The target was the N-terminal domain-containing PadR transcription regulator from Bacillota, possibly just one domain of the full protein.

Target sequence: MRDNTKSGALTEVTFYILLSLYTPRHGYAVMQFIEDKTKGQLLLGAGTLYGALTSLEKKGWITPYGDLEKRKKEYCITPQGKEIAEKELARLHELVNIADTIIGGAYE

The site comprised the target's helical residues Gly27, Tyr28, Met31, Gln32, Ala46, Gly47, Leu49, Tyr50 and Leu53, with His26, Leu44, Gly45 and Lys72 in loops. The first template was a 74-residue minibinder, and each candidate was made from the best design then available.

Starting sequence: SEEEFERLRREFRRRFERAAREFRRDGIELVNDPDELLEQMEAEMRAAARQGRGNREELEFILDMFIDVLTDDQ

Computed backbone of the complex, before any changes:
Amino acid sequence: MRDNTKSGALTEVTFYILLSLYTPRHGYAVMQFIEDKTKGQLLLGAGTLYGALTSLEKKGWITPYGDLEKRKKEYCITPQGKEIAEKELARLHELVNIADTIIGGAYE
Amino acid sequence: SEEEFERLRREFRRRFERAAREFRRDGIELVNDPDELLEQMEAEMRAAARQGRGNREELEFILDMFIDVLTDDQ
């Protein structure tokens, strides 16, 4: 999975993964979160998830989360990752406002 | 390679089956059907290989994820 941040936009997959990790989750739970929230419209394969999680961890947007007892490897969003997610939300709000103005035409 | 992928697939199949047996032997309840999970795991591994990926590290991630699901209802 590749994210292009030159425009400040995240891929839809990246955004969903960041959102899912506001709560610590292991990889399978991330896949299920996305399938549920998108009502099956976005089905993320395990290999694609691996690549995305690896990339996000390298960027510092998520971090491994866990205790001293070895269990399932979980991840959690970092403060830097939250900042990125908040910027993406703001971008989408602006985009929706523009679209509403043009498509709706009845803004008062 | 295809030969390398098939060797890893067989190795990981055996490791998954061993994990399921060890959970049961140790009295740990399996939450999900191991046969269905194994089928899904192998499908994910094949999908990764078809995309020109599926190196050992990625396949290890997939294996570990499905082993976790054997005992986790999340």

All structures and effects on binding described here were computed predictions, and none was measured.

## Candidate 1: M65F

Met65, in the binder's third helix, had no assignable contacts because the starting design could not be placed reliably on the target. Computationally, the binder carrying M65F bound far more favorably than the template. Phe65 lay against the target's Tyr28, Met31, Ala46 and Leu49, where a rigid ring probably filled the hydrophobic patch better than a flexible methionine. This candidate became the template.

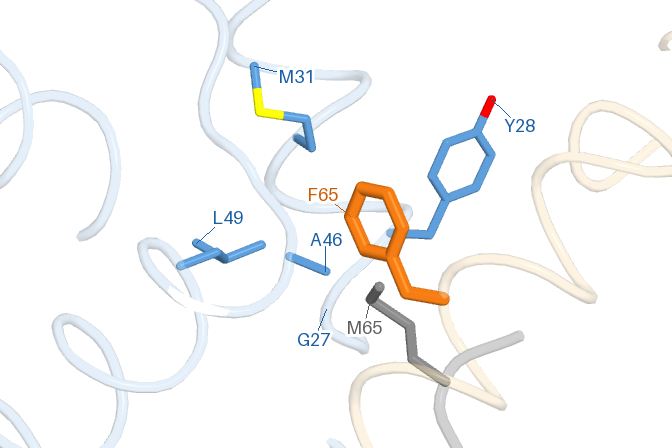
M65F beside target Gly27, Tyr28, Met31, Ala46 and Leu49, with the old side chain gray, the new one orange and target residues blue. Dashes in these pictures mark polar contacts in a single prediction; the description keeps to bonds found in a majority of the models.

## Candidate 2: E57M

Glu57, in the same helix, packed against and hydrogen-bonded to target Tyr50 and formed a salt bridge with target Lys73. With E57M in place, the modelled binder fell far short of the template. It no longer had a dependable pose, perhaps because methionine could supply neither polar interaction.

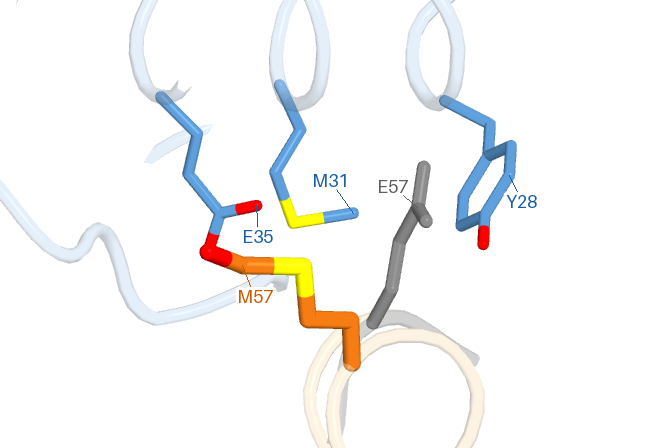
E57M, with the old binder superposed on the new pose and target Tyr28, Met31 and Glu35 drawn.

## Candidate 3: E58K

The binder's neighboring Glu58 rested on target Tyr50. The E58K variant's predicted affinity was essentially maintained. Lys58 kept that contact and also reached target Gly47, suggesting that the sign of the charge mattered little here. Without a clear gain, the template kept Glu58.

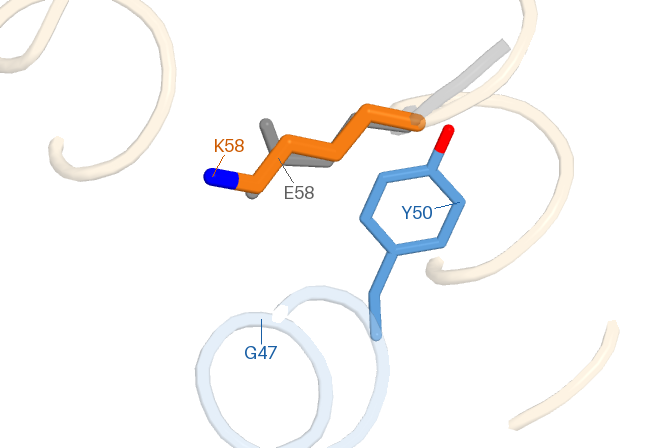
E58K with target Gly47 and Tyr50.

## Candidate 4: F65E

F65E put a carboxylate where the binder's ring met target Tyr28, Met31, Ala46 and Leu49. Computed binding was far less favorable than the template's. No convincing placement remained, probably because the replacement both removed aromatic packing and brought a charge to a nonpolar surface.

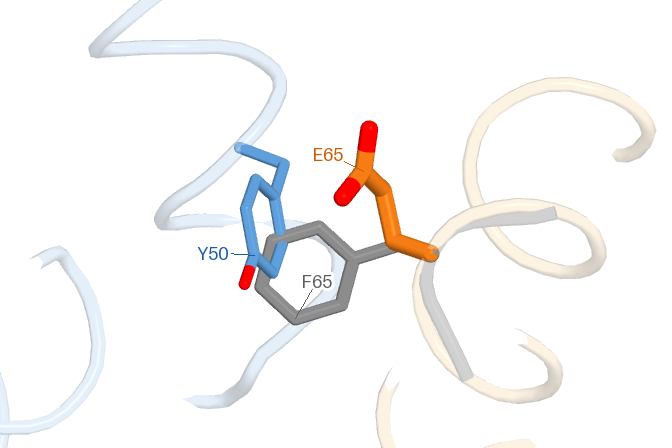
F65E, with the old binder overlaid on the new pose and target Tyr50 drawn.

## Candidate 5: E58N

E58N substituted a shorter, neutral amide for the glutamate lying against target Tyr50. In the prediction, this binder underperformed the template by a wide margin. Its position on the target became uncertain. Since lysine had been tolerated, asparagine may have lacked the necessary reach, charge or helix-forming tendency.

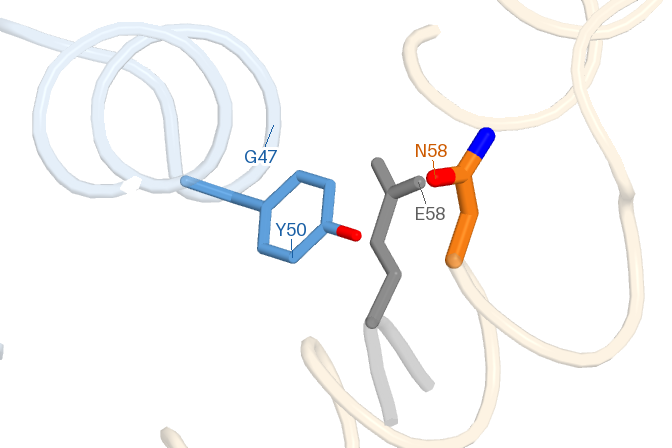
E58N with target Gly47 and Tyr50.

## Candidate 6: N55Y

Asn55, in a binder loop, only grazed target Tyr50. The N55Y variant's predicted affinity decreased sharply. No reliable pose emerged, which so marginal a contact did not explain. Asparagine may have supported the turn leading into the third helix.

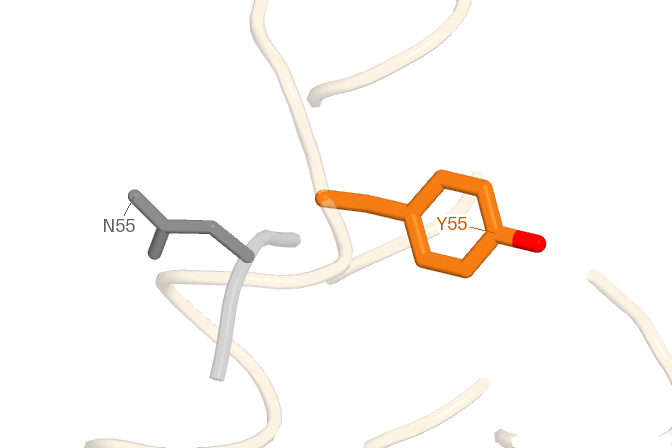
N55Y, with the old binder superposed on the new pose and no target residue near enough to draw.

## Candidate 7: D72E

Asp72, in the binder's C-terminal loop, hydrogen-bonded to target Tyr28 and Gln32, with an additional backbone hydrogen bond to Gln32. Computationally, the binder carrying D72E bound comparably to the template. Glu72 retained only the backbone bond, so the other two seemed dispensable while the residue stayed acidic. The replacement was not carried forward.

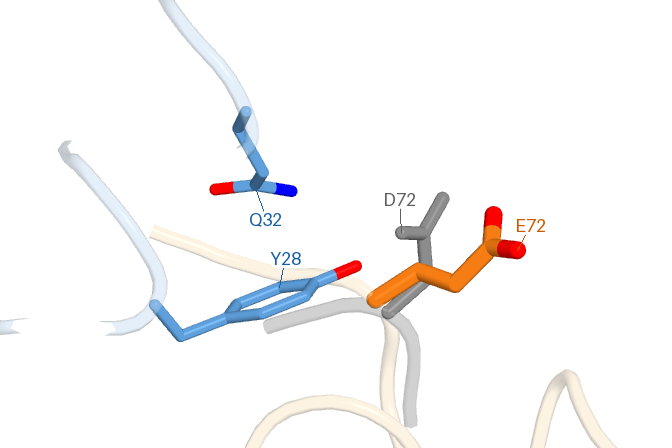
D72E with target Tyr28 and Gln32.

## Candidate 8: D72L

D72L exchanged the same aspartate, bonded to target Tyr28 and Gln32, for a hydrophobic residue. The modelled binder underperformed the template. Leu72 made no lasting contact with the target, losing even the backbone bond that glutamate had preserved. A polar or acidic residue probably helped hold this loop near Gln32.

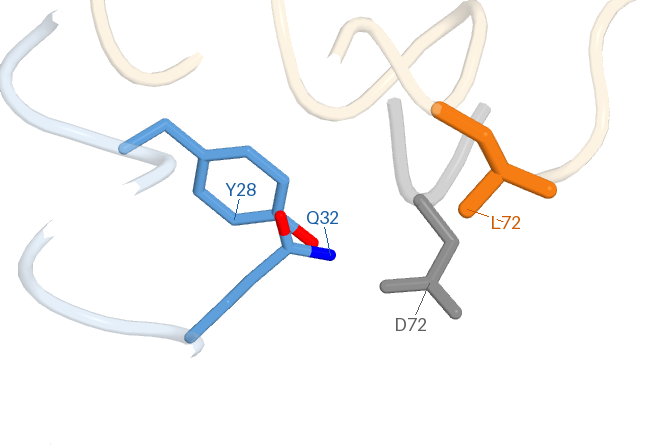
D72L with target Tyr28 and Gln32.

## Candidate 9: D73E

Asp73, next along the binder's loop, hydrogen-bonded to target His26 and leaned on target Tyr28. The D73E variant's predicted affinity increased. Glu73 merely brushed the target's Tyr28 and Gln32, so its contacts did not account for the gain. The template now carried M65F and D73E.

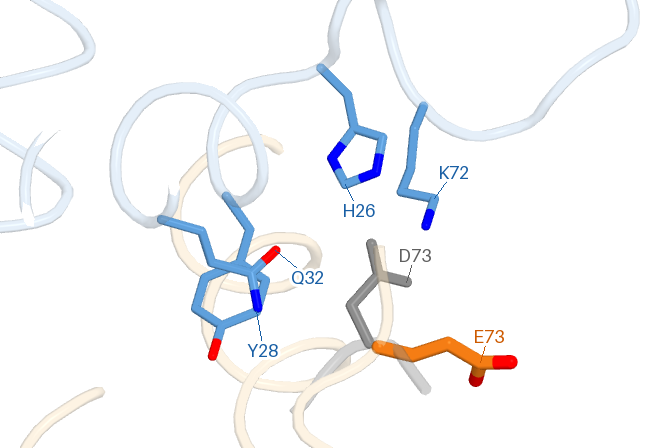
D73E with target His26, Tyr28, Gln32 and Lys72.

## Candidate 10: D64M

Asp64, in the binder's third helix, made glancing contact with target Arg71. Computationally, the binder carrying D64M bound less favorably than the template. Met64 found no consistent partner. The aspartate may have offered a longer-range attraction to the target's Arg71 and Lys72.

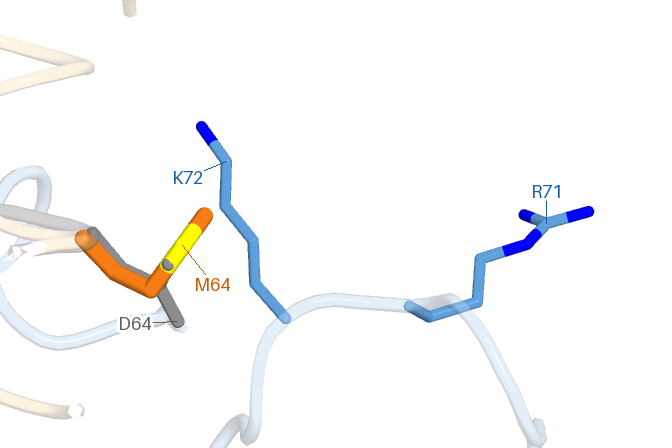
D64M with target Arg71 and Lys72.

## Candidate 11: D64L

D64L placed a branched hydrocarbon where Asp64 had skimmed target Arg71. With it in place, predicted binding fell far below the template's. Leu64 packed against Arg71, and binder Asp72 gained packing on target Tyr28. As with methionine, the lost negative charge was a plausible cause, although the contacts did not explain why leucine cost more.

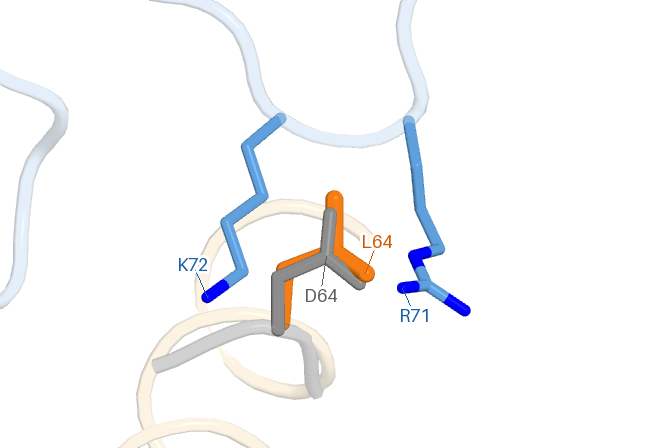
D64L with target Arg71 and Lys72.

## Candidate 12: E44H

Glu44, in the binder's second helix, lay against target Gly45 and Ala46 and hydrogen-bonded to the backbone of Ala46 and Gly47. The E44H variant's computed affinity dropped steeply. His44 kept only the packing on Ala46. The carboxylate had probably capped exposed amides at the start of the target helix, a role poorly suited to histidine.

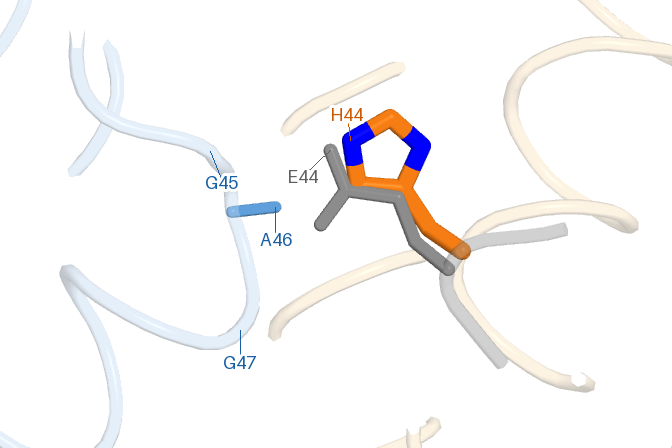
E44H with target Gly45, Ala46 and Gly47.

## Candidate 13: F65H

In this template, Phe65 contacted target Gly27, Tyr28, Met31, Ala46 and Leu49. Computationally, the binder carrying F65H bound far less favorably. It lacked a well-defined pose, as the glutamate variant had. A smaller, polar ring was apparently insufficient, pointing to a need for phenylalanine's hydrophobic bulk.

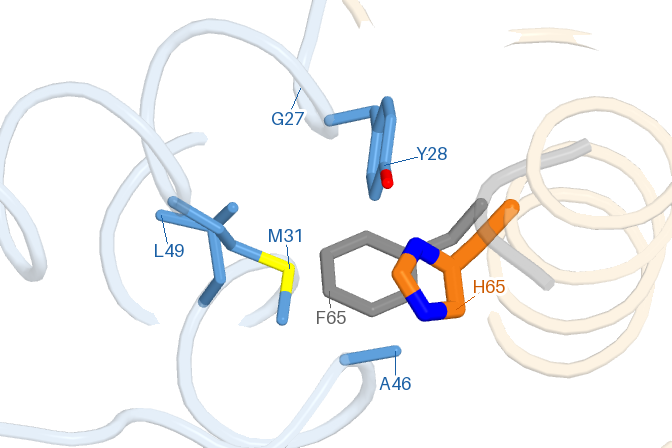
F65H with target Gly27, Tyr28, Met31, Ala46 and Leu49.

## Candidate 14: E44L

E44L removed the carboxylate that bonded to the target backbone at Ala46 and Gly47. The modelled binder greatly underperformed the template. The pose shifted, bringing Leu44 onto target Tyr50. Binder Ile62 and Phe65 also picked up Tyr50, and Phe65 reached target Leu53, but binder Glu58 lost Tyr50 and binder Phe61 lost target Gly27 and Leu49. Together with the histidine result, this suggested that Glu44's hydrogen bonds helped set the register of the interface.

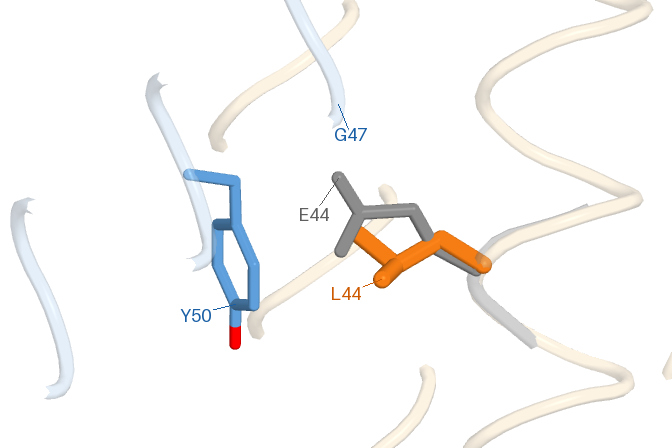
E44L, with the old binder overlaid on the new pose and target Gly47 and Tyr50 drawn.

## Candidate 15: E57D

By this stage, binder Glu57 touched target Tyr50 only lightly. The E57D variant's predicted affinity increased. Asp57 made similarly faint contact, and binder Phe65 lost its packing on target Leu49, leaving the gain unexplained by contacts. Unlike methionine, aspartate preserved a negative charge, which may have suited the nearby target Lys73. E57D joined the template.

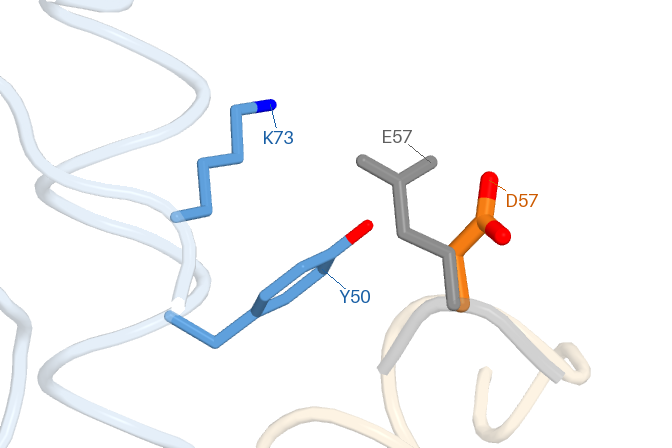
E57D with target Tyr50 and Lys73.

## Candidate 16: D68Y

Asp68, in the binder's third helix, sat against target Tyr28 and Lys72 and formed a salt bridge with the lysine. Computationally, the binder carrying D68Y bound much less favorably than the template. Tyr68 touched both residues and target His26, to which binder Asp64 gained a hydrogen bond. However, the salt bridge disappeared, as did the binder's hydrogen bonds from Glu44 to target Gly47 and from Asp72 to target Tyr28, and Phe61's contact with target Gly27. The bulky ring probably unsettled the wider interface besides removing a charge pair.

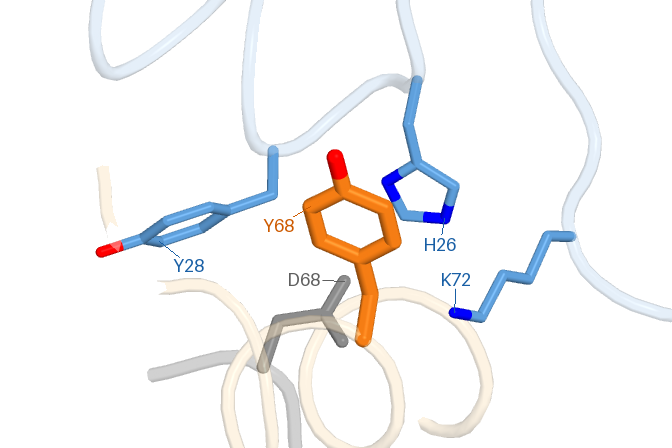
D68Y with target His26, Tyr28 and Lys72.

## Candidate 17: E58Q

E58Q neutralized the glutamate resting on target Tyr50 while preserving its length. In the prediction, this binder underperformed the template. Gln58 still lay against Tyr50, so lost packing was not the evident cause. Across lysine, glutamine and asparagine, the position seemed to favor a long side chain with a charge of either sign.

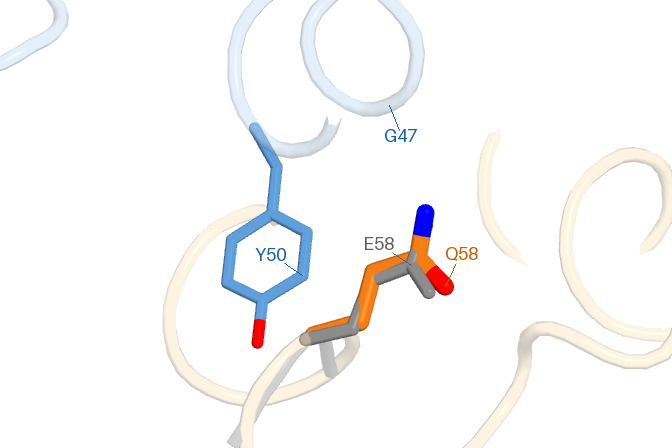
E58Q with target Gly47 and Tyr50.

## The final design and the target's preferences

The best design carried M65F, D73E and E57D. It had a confidently modelled interface and was predicted to bind far better than the start.

Final sequence: SEEEFERLRREFRRRFERAAREFRRDGIELVNDPDELLEQMEAEMRAAARQGRGNRDELEFILDFFIDVLTDEQ

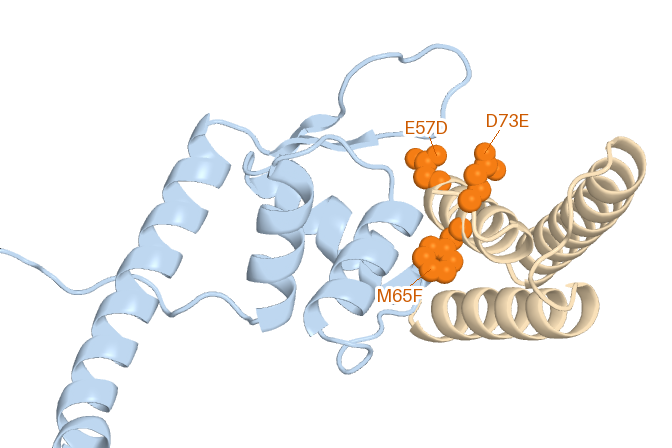
The whole final complex, with the target pale blue, the binder pale orange and side chains differing from the start as orange spheres.

The predictions favored a hydrophobic center on the binder's third helix. Phe65 covered target Tyr28, Met31 and Ala46, while Phe61 met target Gly27, Ala46, Leu49, Tyr50 and Leu53. Binder Ile62 and Val69 added contacts with target Ala46 and Tyr28, respectively. Of these four positions only 65 was varied, and phenylalanine far surpassed methionine, histidine and glutamate.

Around that center, the predictions favored charged binder residues: Glu44 for the target backbone at Ala46 and Gly47, Asp68 for target Lys72, a long charged residue at 58 against target Tyr50, and an acid at 72 near target Gln32. They also preferred the binder's Asn55, Asp57, Asp64 and Glu73, despite little direct contact. They argued against polar residues at 65 and against trading the surrounding acids for hydrophobic or other neutral side chains, even when the replacement made more contacts.